# Nanobody design review: the helical face of a PEP-utilising enzyme mobile domain

The nanobody covered a largely hydrophobic surface formed by neighbouring helices, with valine, phenylalanine, methionine and proline side chains bordered by glutamines and a lysine. This surface belonged to the target, a PEP-utilising enzyme mobile domain-containing protein from Actinomycetota.

Target sequence: MTTIGQGQVAFAGAVEGVVAHADDVQQVFGLMQRPDLDEVILLTESASATAVVPLLAKVRGVICRSGGMTSHLALVSREFGLPCIMGAELEPDEVLEGRRVRLAEDGTIALA

Starting nanobody: EVQLQASGGGFVQPGGSLRLSCAASGATFNMLAMGWFRQAPGKEREFVSAIDLRGRDNHYYADSVKGRFTISRDNSKNTVYLQMNSLRAEDTATYYCAWIQLSGPDDPYLYWGQGTQVTVSS

In silico complex, binder last:
């Protein structure tokens, strides 16, 4: 297991899933069609949550590279009981799409 | 409940144009985006174009249609259009419109319309 990042825990949960990225409506359309969303860890850049709310009801967890504990995404994640890490600093700048990761309750993010 | 009506398909020669319409009716609040997809026989459905409806009207296109297709909406209606110019044989497909809303009863956030056939052939 390889640690690839760390962030602030908005809602704690130990979960493992496959990363899928979404920040715009084209990406949201693509993800909404997948039958396996309950195995997905959503990776997003925006803490506003507005575009991704339809996904938050279906995904296993969420990582956001921006924002903090009072962001809209953090609030919505707590309402859904969705494991959520905000302000994540991730080591690889390369695409994580399709990679299997594990979220720890302390905000650690690792390759599974 | 939301219903989507796609129309405007037809038979056209290469280089021609068609305009597709997608009208939404019913409980049409909290709309996020409308999009166009297409599916040719024996192929998987693919993304064509989408428009973000939340006041910014960002437009999205698949690489294969950029410069030839234009998505737009009618501000006075829940209707989105796809203007298709310079049509090619490979554009032949059933075209479907889809709608994403921010909330829905019993978790239906994505709605699909019935398809409209576009055939580009000599």
């Amino acid at each position: 297991m390889t640690t690839i990042g760390q962030g602030q825990v908005a809602f704690a949960g130990a979960v493992e899933g496959v990363v899928a990225h979404a920040d715009d409506v084209q990406q949201v359309f693509g993800l909404m069609q997948r039958p396996d969303l309950d195995e997905v860890i959503l990776l997003t850049e925006s803490a506003s949550a507005t575009a991704v709310v339809p996904l938050l009801a279906k995904v296993r967890g969420v990582i956001c590279r921006s924002g903090g504990m009072t962001s809209h995404l953090a609030l919505v994640s707590r309402e859904f009981g969705l494991p959520c890490i905000m302000g994540a600093e991730l080591e690889p700048d390369e695409v994580l799409e399709g990679r299997r990761v594990r979220l720890a309750e302390d905000g650690t993010i690792a390759l599974a | 409940e939301v219903q989507l009506q796609a129309s405007g398909g037809g038979f056209v020669q290469p280089g021609g144009s068609l305009r597709l319409s997608c009208a939404a009716s019913g409980a049409t609040f909290n709309m996020l985006a409308m999009g166009w997809f297409r599916q040719a026989p024996g192929k998987e459905r693919e993304f064509v174009s989408a428009i973000d409806l939340r006041g910014r009207d960002n437009h999205y296109y698949a690489d294969s249609v950029k410069g030839r297709f234009t998505i737009s909406r009618d501000n006075s209606k829940n209707t989105v259009y796809l203007q298709m110019n310079s049509l090619r044989a490979e554009d032949t497909a059933t075209y479907y419109c889809a709608w994403i809303q921010l909330s829905g009863p019993d978790d239906p956030y994505l709605y699909w319309g019935q398809g409209t056939q576009v055939t580009v052939s000599s």

All structures and binding outcomes described here were computed, not measured. Residues are numbered sequentially along each chain, not by an antibody scheme.

At the start, the binder's Ala33, Phe37, Ala50, Ala98, Ile100 and Leu110 surrounded target Phe29. CDR3 also reached target Met32, Pro54 and Lys58. Each mutant was made from, and compared with, the best design up to that point, called the baseline.

## Mutant 1

W99F/D107Y/Y109L was a far poorer predicted binder than the starting baseline. Binder Asp107 had formed a salt bridge with target Lys58, Tyr109 had rested on target Met32, and Trp99 had grazed target Phe29. Tyrosine cannot keep that charge pair, but the mutant could not be placed reliably, leaving the cause uncertain.

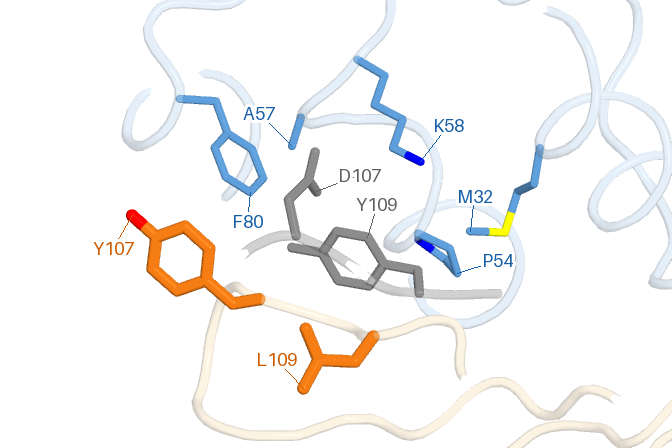
Y109L and D107Y near target Met32 and Lys58, with old side chains in gray, new ones in orange and target residues in blue. Only one of the repeated predictions is pictured each time, with dashes for its possible hydrogen bonds; the text follows the consensus of the predictions, so the two can differ.

## Mutant 2

M31L/I100L/Y109K also gave a much poorer predicted binder, with no dependable pose. Binder Met31 had made no steady contact, whereas Ile100 had spanned target Val28, Phe29 and Pro54. Moving the branch point of that side chain, or putting a charged lysine beside target Met32, may have spoiled the packing.

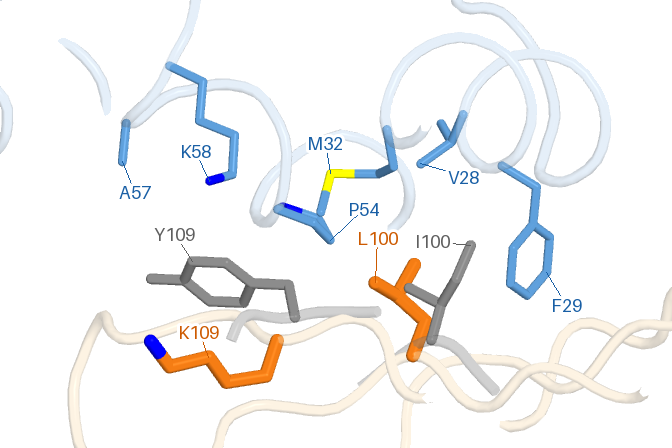
I100L and Y109K with target Val28, Phe29, Met32 and Pro54.

## Mutant 3

With M34L/I100K/D107Q, the nanobody became a far poorer predicted binder, and its placement was uncertain. Binder Met34 had only brushed target Phe29. The likelier costs were a charge in the hydrophobic site of binder Ile100 and the removal of the acid paired with target Lys58.

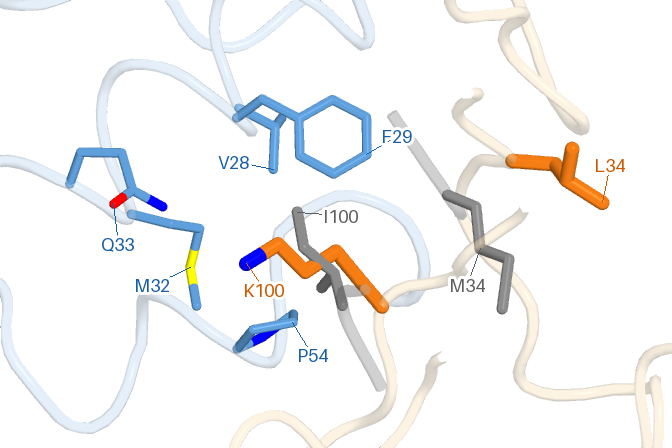
I100K and M34L with target Val28, Phe29 and Pro54.

## Mutant 4

A50V/D107E/Y109S produced a much poorer predicted binder that lacked a convincing pose. Binder Ala50 had sat against target Phe29, where valine may have been too bulky. Glutamate kept the charge that had paired with target Lys58, but serine removed the ring that had covered target Met32.

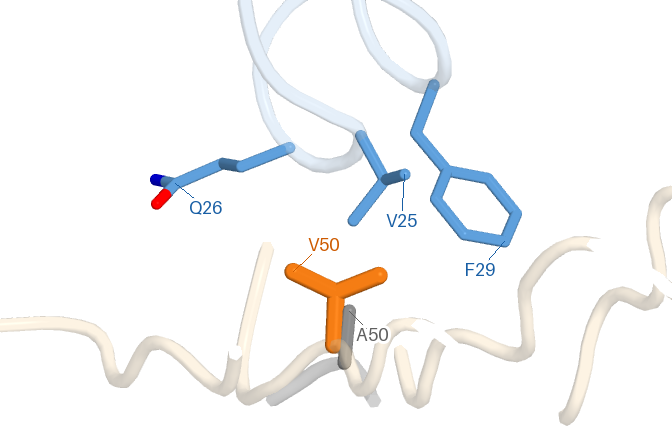
A50V, overlaid on the baseline pose, with target Val25, Gln26 and Phe29.

## Mutant 5

W99F/I100F/D107Q/Y109K was likewise a far poorer predicted binder. It altered the binder's packing against target Phe29, Met32 and Pro54 while removing the charge partner of target Lys58. No trustworthy complex emerged to show which of these CDR3 changes mattered most.

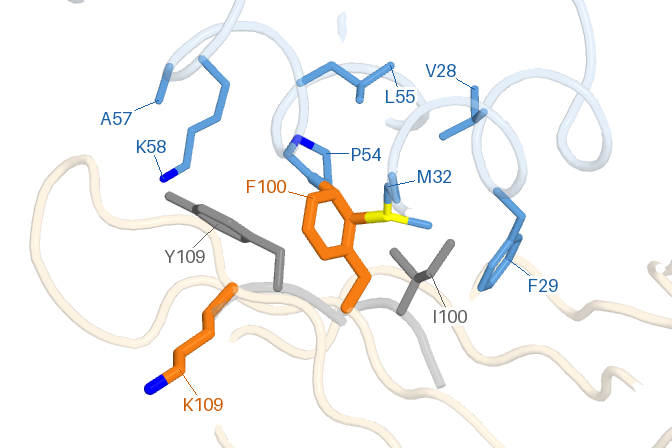
I100F and Y109K with target Phe29, Met32, Pro54 and Lys58.

## Mutant 6

L32T/L102Y/Y109R made a poorer predicted binder, so the starting design remained the baseline. Binder Tyr102 packed against target Val53 and Pro54, which leucine had only skimmed, and binder Pro105 reached target Phe80. However, the binder's Thr32 lost target Ala51, Arg109 scarcely met target Met32, and Ile100 left target Val28. These losses apparently outweighed the new packing.

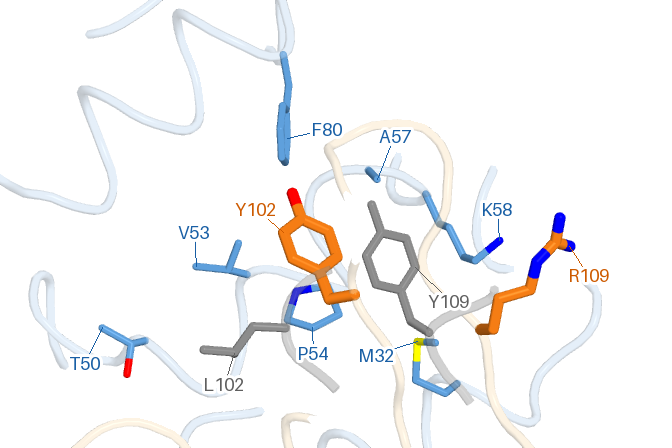
L102Y and Y109R with target Met32, Val53 and Pro54.

## Mutant 7

D52V/D106R/P108V was a better predicted binder and became the baseline. Neither Asp106 nor Pro108 of the binder had held a steady contact. Now Arg106 hydrogen-bonded to the backbone of target Ala57, Val59 and Phe80, while Val108 packed against target Met32, Ala57 and Lys58. Arginine's reach and multiple donors suit exposed backbone carbonyls.

The pose also shifted. Binder Val52 lay against target Thr50 and Pro54, whereas aspartate had met target Val25, and binder Arg54 gained target Val53 and His72. Any of the three mutations could have driven the improvement.

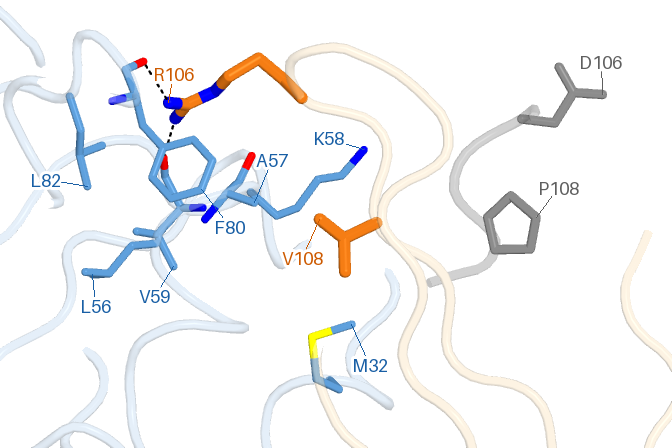
D106R and P108V, with the old binder overlaid on the new pose, near target Met32, Ala57, Lys58, Val59 and Phe80.

## Mutant 8

Against the new baseline, I100L/R106G/V108P was a far poorer predicted binder and had no reliable pose. Glycine removed the arginine that had bonded to the target backbone, and proline replaced the valine lying on target Met32, Ala57 and Lys58. Leucine may also have disturbed the fit between target Phe29 and Pro54.

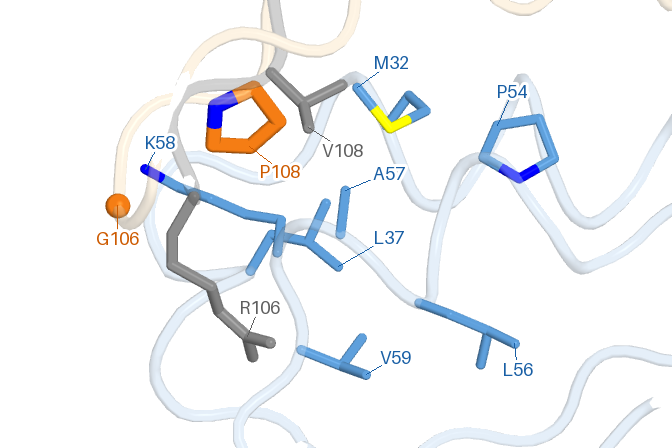
V108P and R106G, overlaid on the baseline pose, with target Met32, Ala57, Lys58 and Val59.

## Mutant 9

A98V/R106G/V108T yielded a much poorer predicted binder whose position was unresolved. Besides removing the arginine, it enlarged binder Ala98, which had touched target Phe29, and put a hydroxyl where binder Val108 had offered a methyl. Crowding, added polarity and lost hydrogen bonds were all plausible costs.

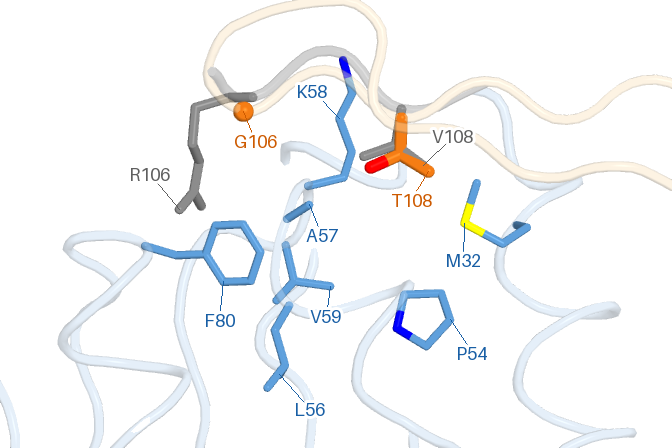
R106G and V108T, overlaid on the baseline pose, with target Met32, Ala57 and Phe80.

## Mutant 10

A50I/R54K/R106M was a far poorer predicted binder, again without a credible pose. Binder Arg54 had lain along target Thr50, Val53 and His72 and formed a salt bridge with target Glu79; lysine kept its charge but not its shape. Methionine lacked the side-chain donors of binder Arg106, and isoleucine added bulk near target Val25 and Phe29.

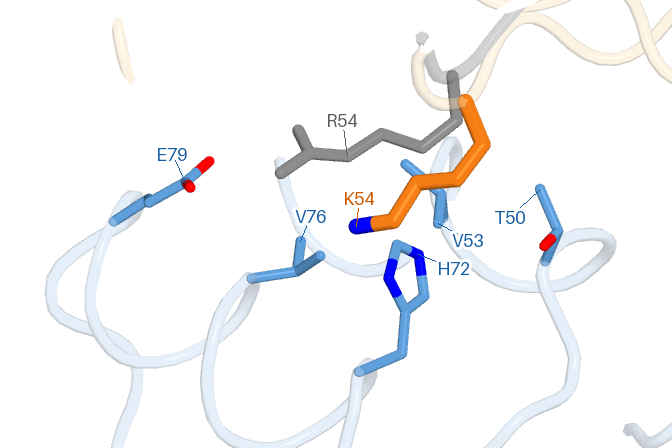
R54K, overlaid on the baseline pose, with target Thr50, Val53, His72 and Glu79.

## Mutant 11

A33I/R54I/N58T/D107E gave a better predicted binder, and all four mutations were carried forward. Binder Ala33 had packed only against target Phe29, but isoleucine also reached target Ala51 and Pro54, bridging the helices. Binder Arg106 added packing against target Phe80, as did binder Val108 against target Pro54.

The binder's Ile54 kept target Thr50 but gave up the arginine's other contacts, salt bridge included. Its Thr58 lost target Thr50, and its Glu107 merely grazed target Ala57. The added hydrophobic packing probably more than repaid the losses.

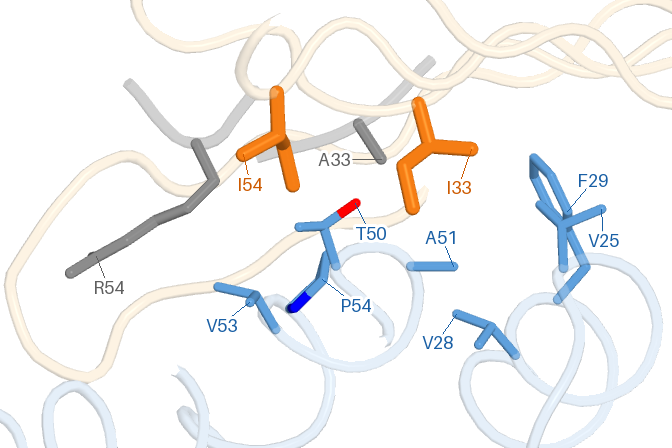
R54I and A33I with target Phe29, Thr50, Ala51 and Pro54.

## Mutant 12

M34W/G35M/P105L/V108Y made the nanobody a far poorer predicted binder. The binder's Met35 gained packing against target Phe29, Leu105 met target Phe80, and Tyr108 hydrogen-bonded to the backbone of target Met32, while Trp34 made no steady contact. Yet the pose moved, separating binder Ile33 from target Ala51 and binder Ile54 from target Thr50. The four larger side chains may together have displaced a better fit.

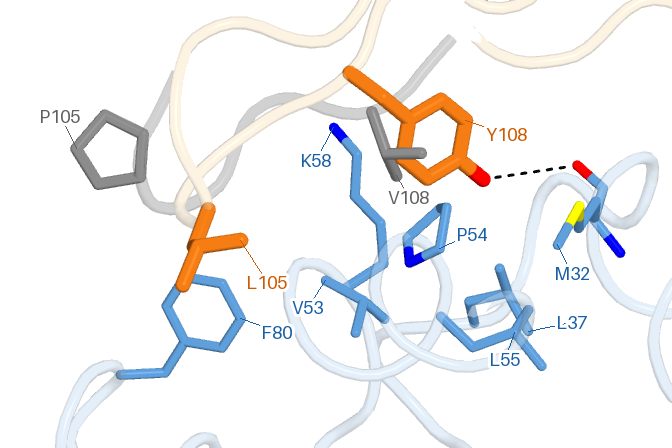
V108Y and P105L with target Met32, Pro54, Lys58 and Phe80.

## Mutant 13

I33Y/G35E/I100L/L110I was a much poorer predicted binder, with no dependable placement. The binder's Ile33, Ile100 and Leu110 had all pressed against target Phe29, with binder Gly35 close by. Reshaping this hydrophobic pocket while adding an acid probably left it unsuited to the ring.

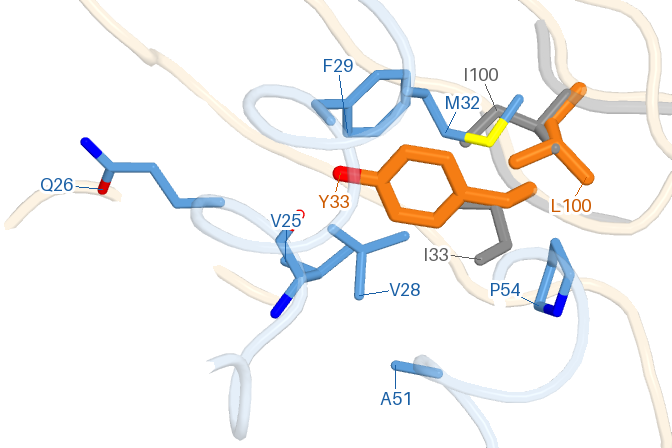
I33Y and I100L, overlaid on the baseline pose, with target Phe29, Met32, Ala51 and Pro54.

## Mutant 14

I33M/I100F/P105I also resulted in a far poorer predicted binder. Binder Phe100 retained isoleucine's partners, target Phe29, Met32 and Pro54. The binder's Met33 exchanged target Ala51 for Val25, its Ile105 made no steady contact, and its Leu110 lost target Gln33. These modest changes did not explain so large a decline.

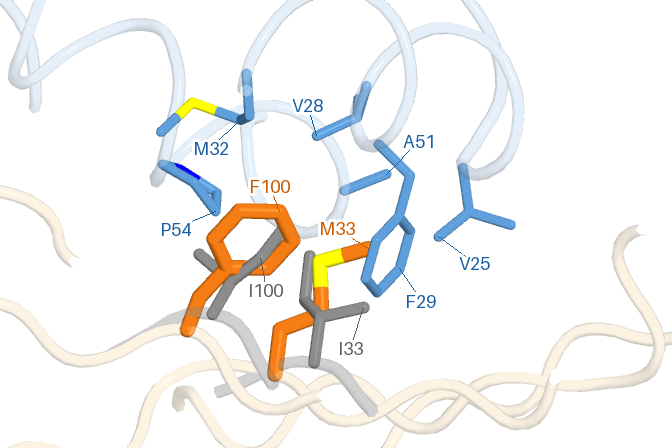
I33M and I100F with target Val25, Phe29, Met32 and Pro54.

## Mutant 15

I54T/E107T/Y109L was a poorer predicted binder than the baseline. Binder Thr54 still touched target Thr50, though threonine offers less hydrophobic surface. Binder positions 107 and 109 lost their glancing contacts with target Ala57 and Met32, and binder Val108 left target Lys58. Packing was gained elsewhere, so the contacts gave no clear explanation.

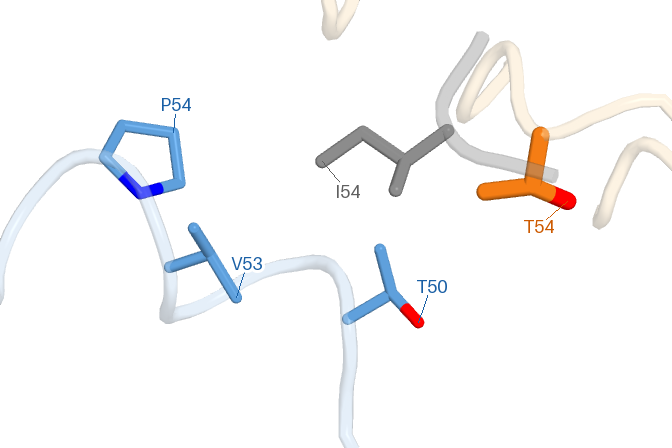
I54T with target Thr50, Val53 and Pro54.

## Mutant 16

A50G/A98R/I100L/V108F led to a far poorer predicted binder that could not be positioned with confidence. Arginine put a long, charged side chain where binder Ala98 had fitted against target Phe29, a likely mismatch. Glycine also removed the methyl touching target Val25, and the other two mutations reshaped the surface facing target Met32 and Pro54.

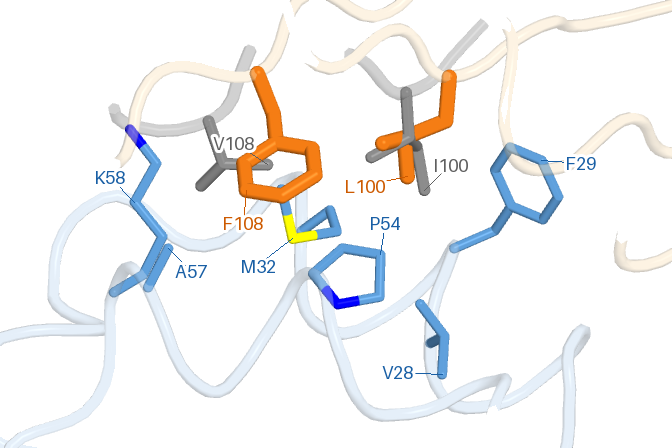
V108F and I100L, overlaid on the baseline pose, with target Phe29, Met32, Pro54 and Ala57.

## Mutant 17

I33L/G35A/R106N gave a poorer predicted binder. Binder Ala35 gained packing against target Phe29, but binder Leu33 no longer reached target Pro54. Binder Asn106 bonded to target Ala57 only backbone to backbone, without arginine's links to target Val59 and Phe80. Lost reach at both positions was a plausible cause.

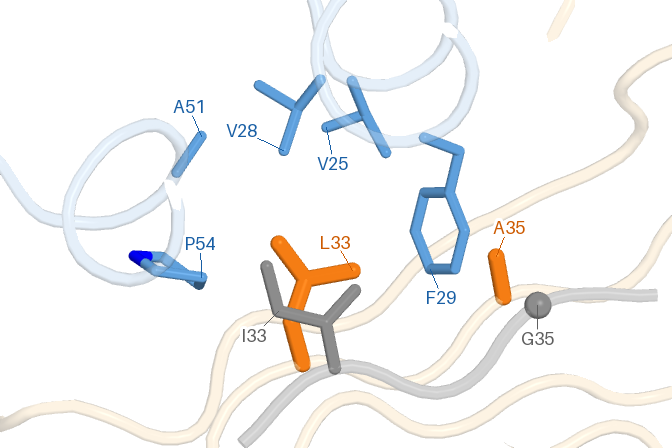
I33L and G35A with target Phe29, Ala51 and Pro54.

## Mutant 18

M34L/Q101I/L102A was a better predicted binder and replaced the baseline. The effect seemed indirect: binder Leu34 only brushed target Phe29, as methionine had, and binder Ile101 and Ala102 made no steady contact. Elsewhere, the binder's Leu32, Ile33 and Val52 gained target Pro54, Val25 and Ala51, respectively, while its Val108 lost packing against target Met32 and Lys58. The mutations may have changed how the loops settled.

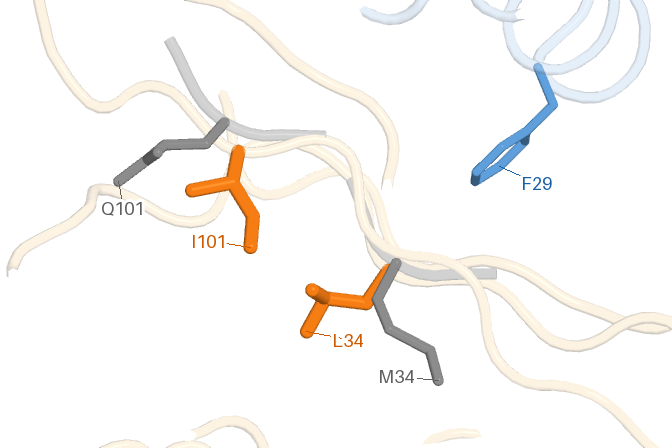
M34L and Q101I with target Phe29.

## Mutant 19

L32Y/G35Y/R106K was a roughly equivalent predicted binder, and the baseline was kept. Binder Tyr32 preserved the contact with target Pro54, and binder Lys106 preserved the packing and backbone hydrogen bond at target Phe80. Binder Tyr35 packed against target Val25 and Phe29 and bonded to their backbone, but binder Ile33 lost both residues along with target Pro54. The gains and losses appeared to cancel.

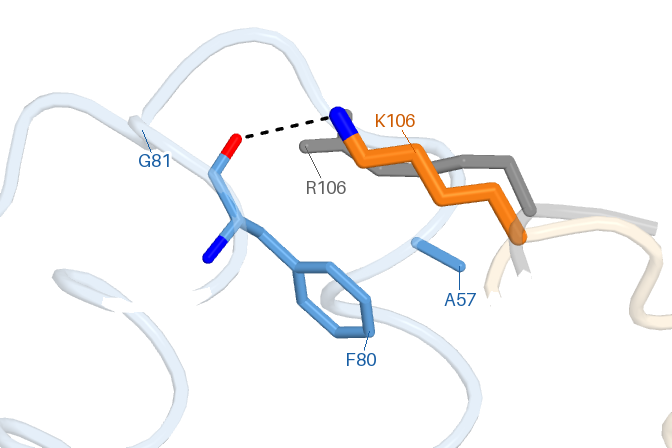
R106K with target Ala57, Phe80 and Gly81.

## The resulting design

Mutant 18 was the best design overall and a far better predicted binder than the start. It carried A33I/M34L/D52V/R54I/N58T/Q101I/L102A/D106R/D107E/P108V, and its interface was modelled with confidence.

Final nanobody: EVQLQASGGGFVQPGGSLRLSCAASGATFNMLILGWFRQAPGKEREFVSAIVLIGRDTHYYADSVKGRFTISRDNSKNTVYLQMNSLRAEDTATYYCAWIIASGPREVYLYWGQGTQVTVSS

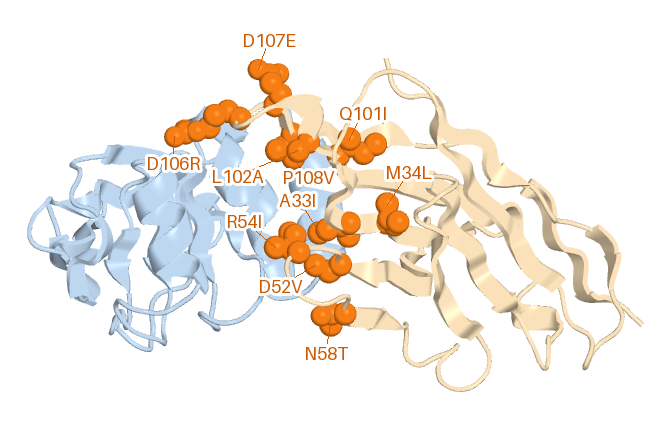
The whole final complex, with the target in pale blue, the binder in pale orange and side chains that differ from the start as orange spheres.

## What this target wants from a binder

The predictions favored closely fitted aliphatic side chains between target Phe29 and Pro54. Binder Ile33 and Ile100 each bridged those residues, while binder Phe37, Ala98 and Leu110 completed the pocket around the ring. The binder's Val52 and Ile54 covered the patch around target Thr50, and its framework aromatics Phe47, Tyr60 and Trp112 covered target Val25, Gln26 and Gln33.

Near target Phe80, the predictions favored a long, positively charged hydrogen-bond donor at binder position 106: arginine, or possibly lysine. At binder position 108, they favored a compact valine against target Pro54 and Ala57.

They disfavored every mutant that replaced binder Ile100, even with leucine, and every one that changed binder Ala50, Ala98, Tyr109 or the acquired Val108. Mutants with new charges beside target Phe29 also fared badly, and extra bulk could add contacts without improving predicted binding. Because the mutations always came in groups, these preferences for individual positions remain inferences.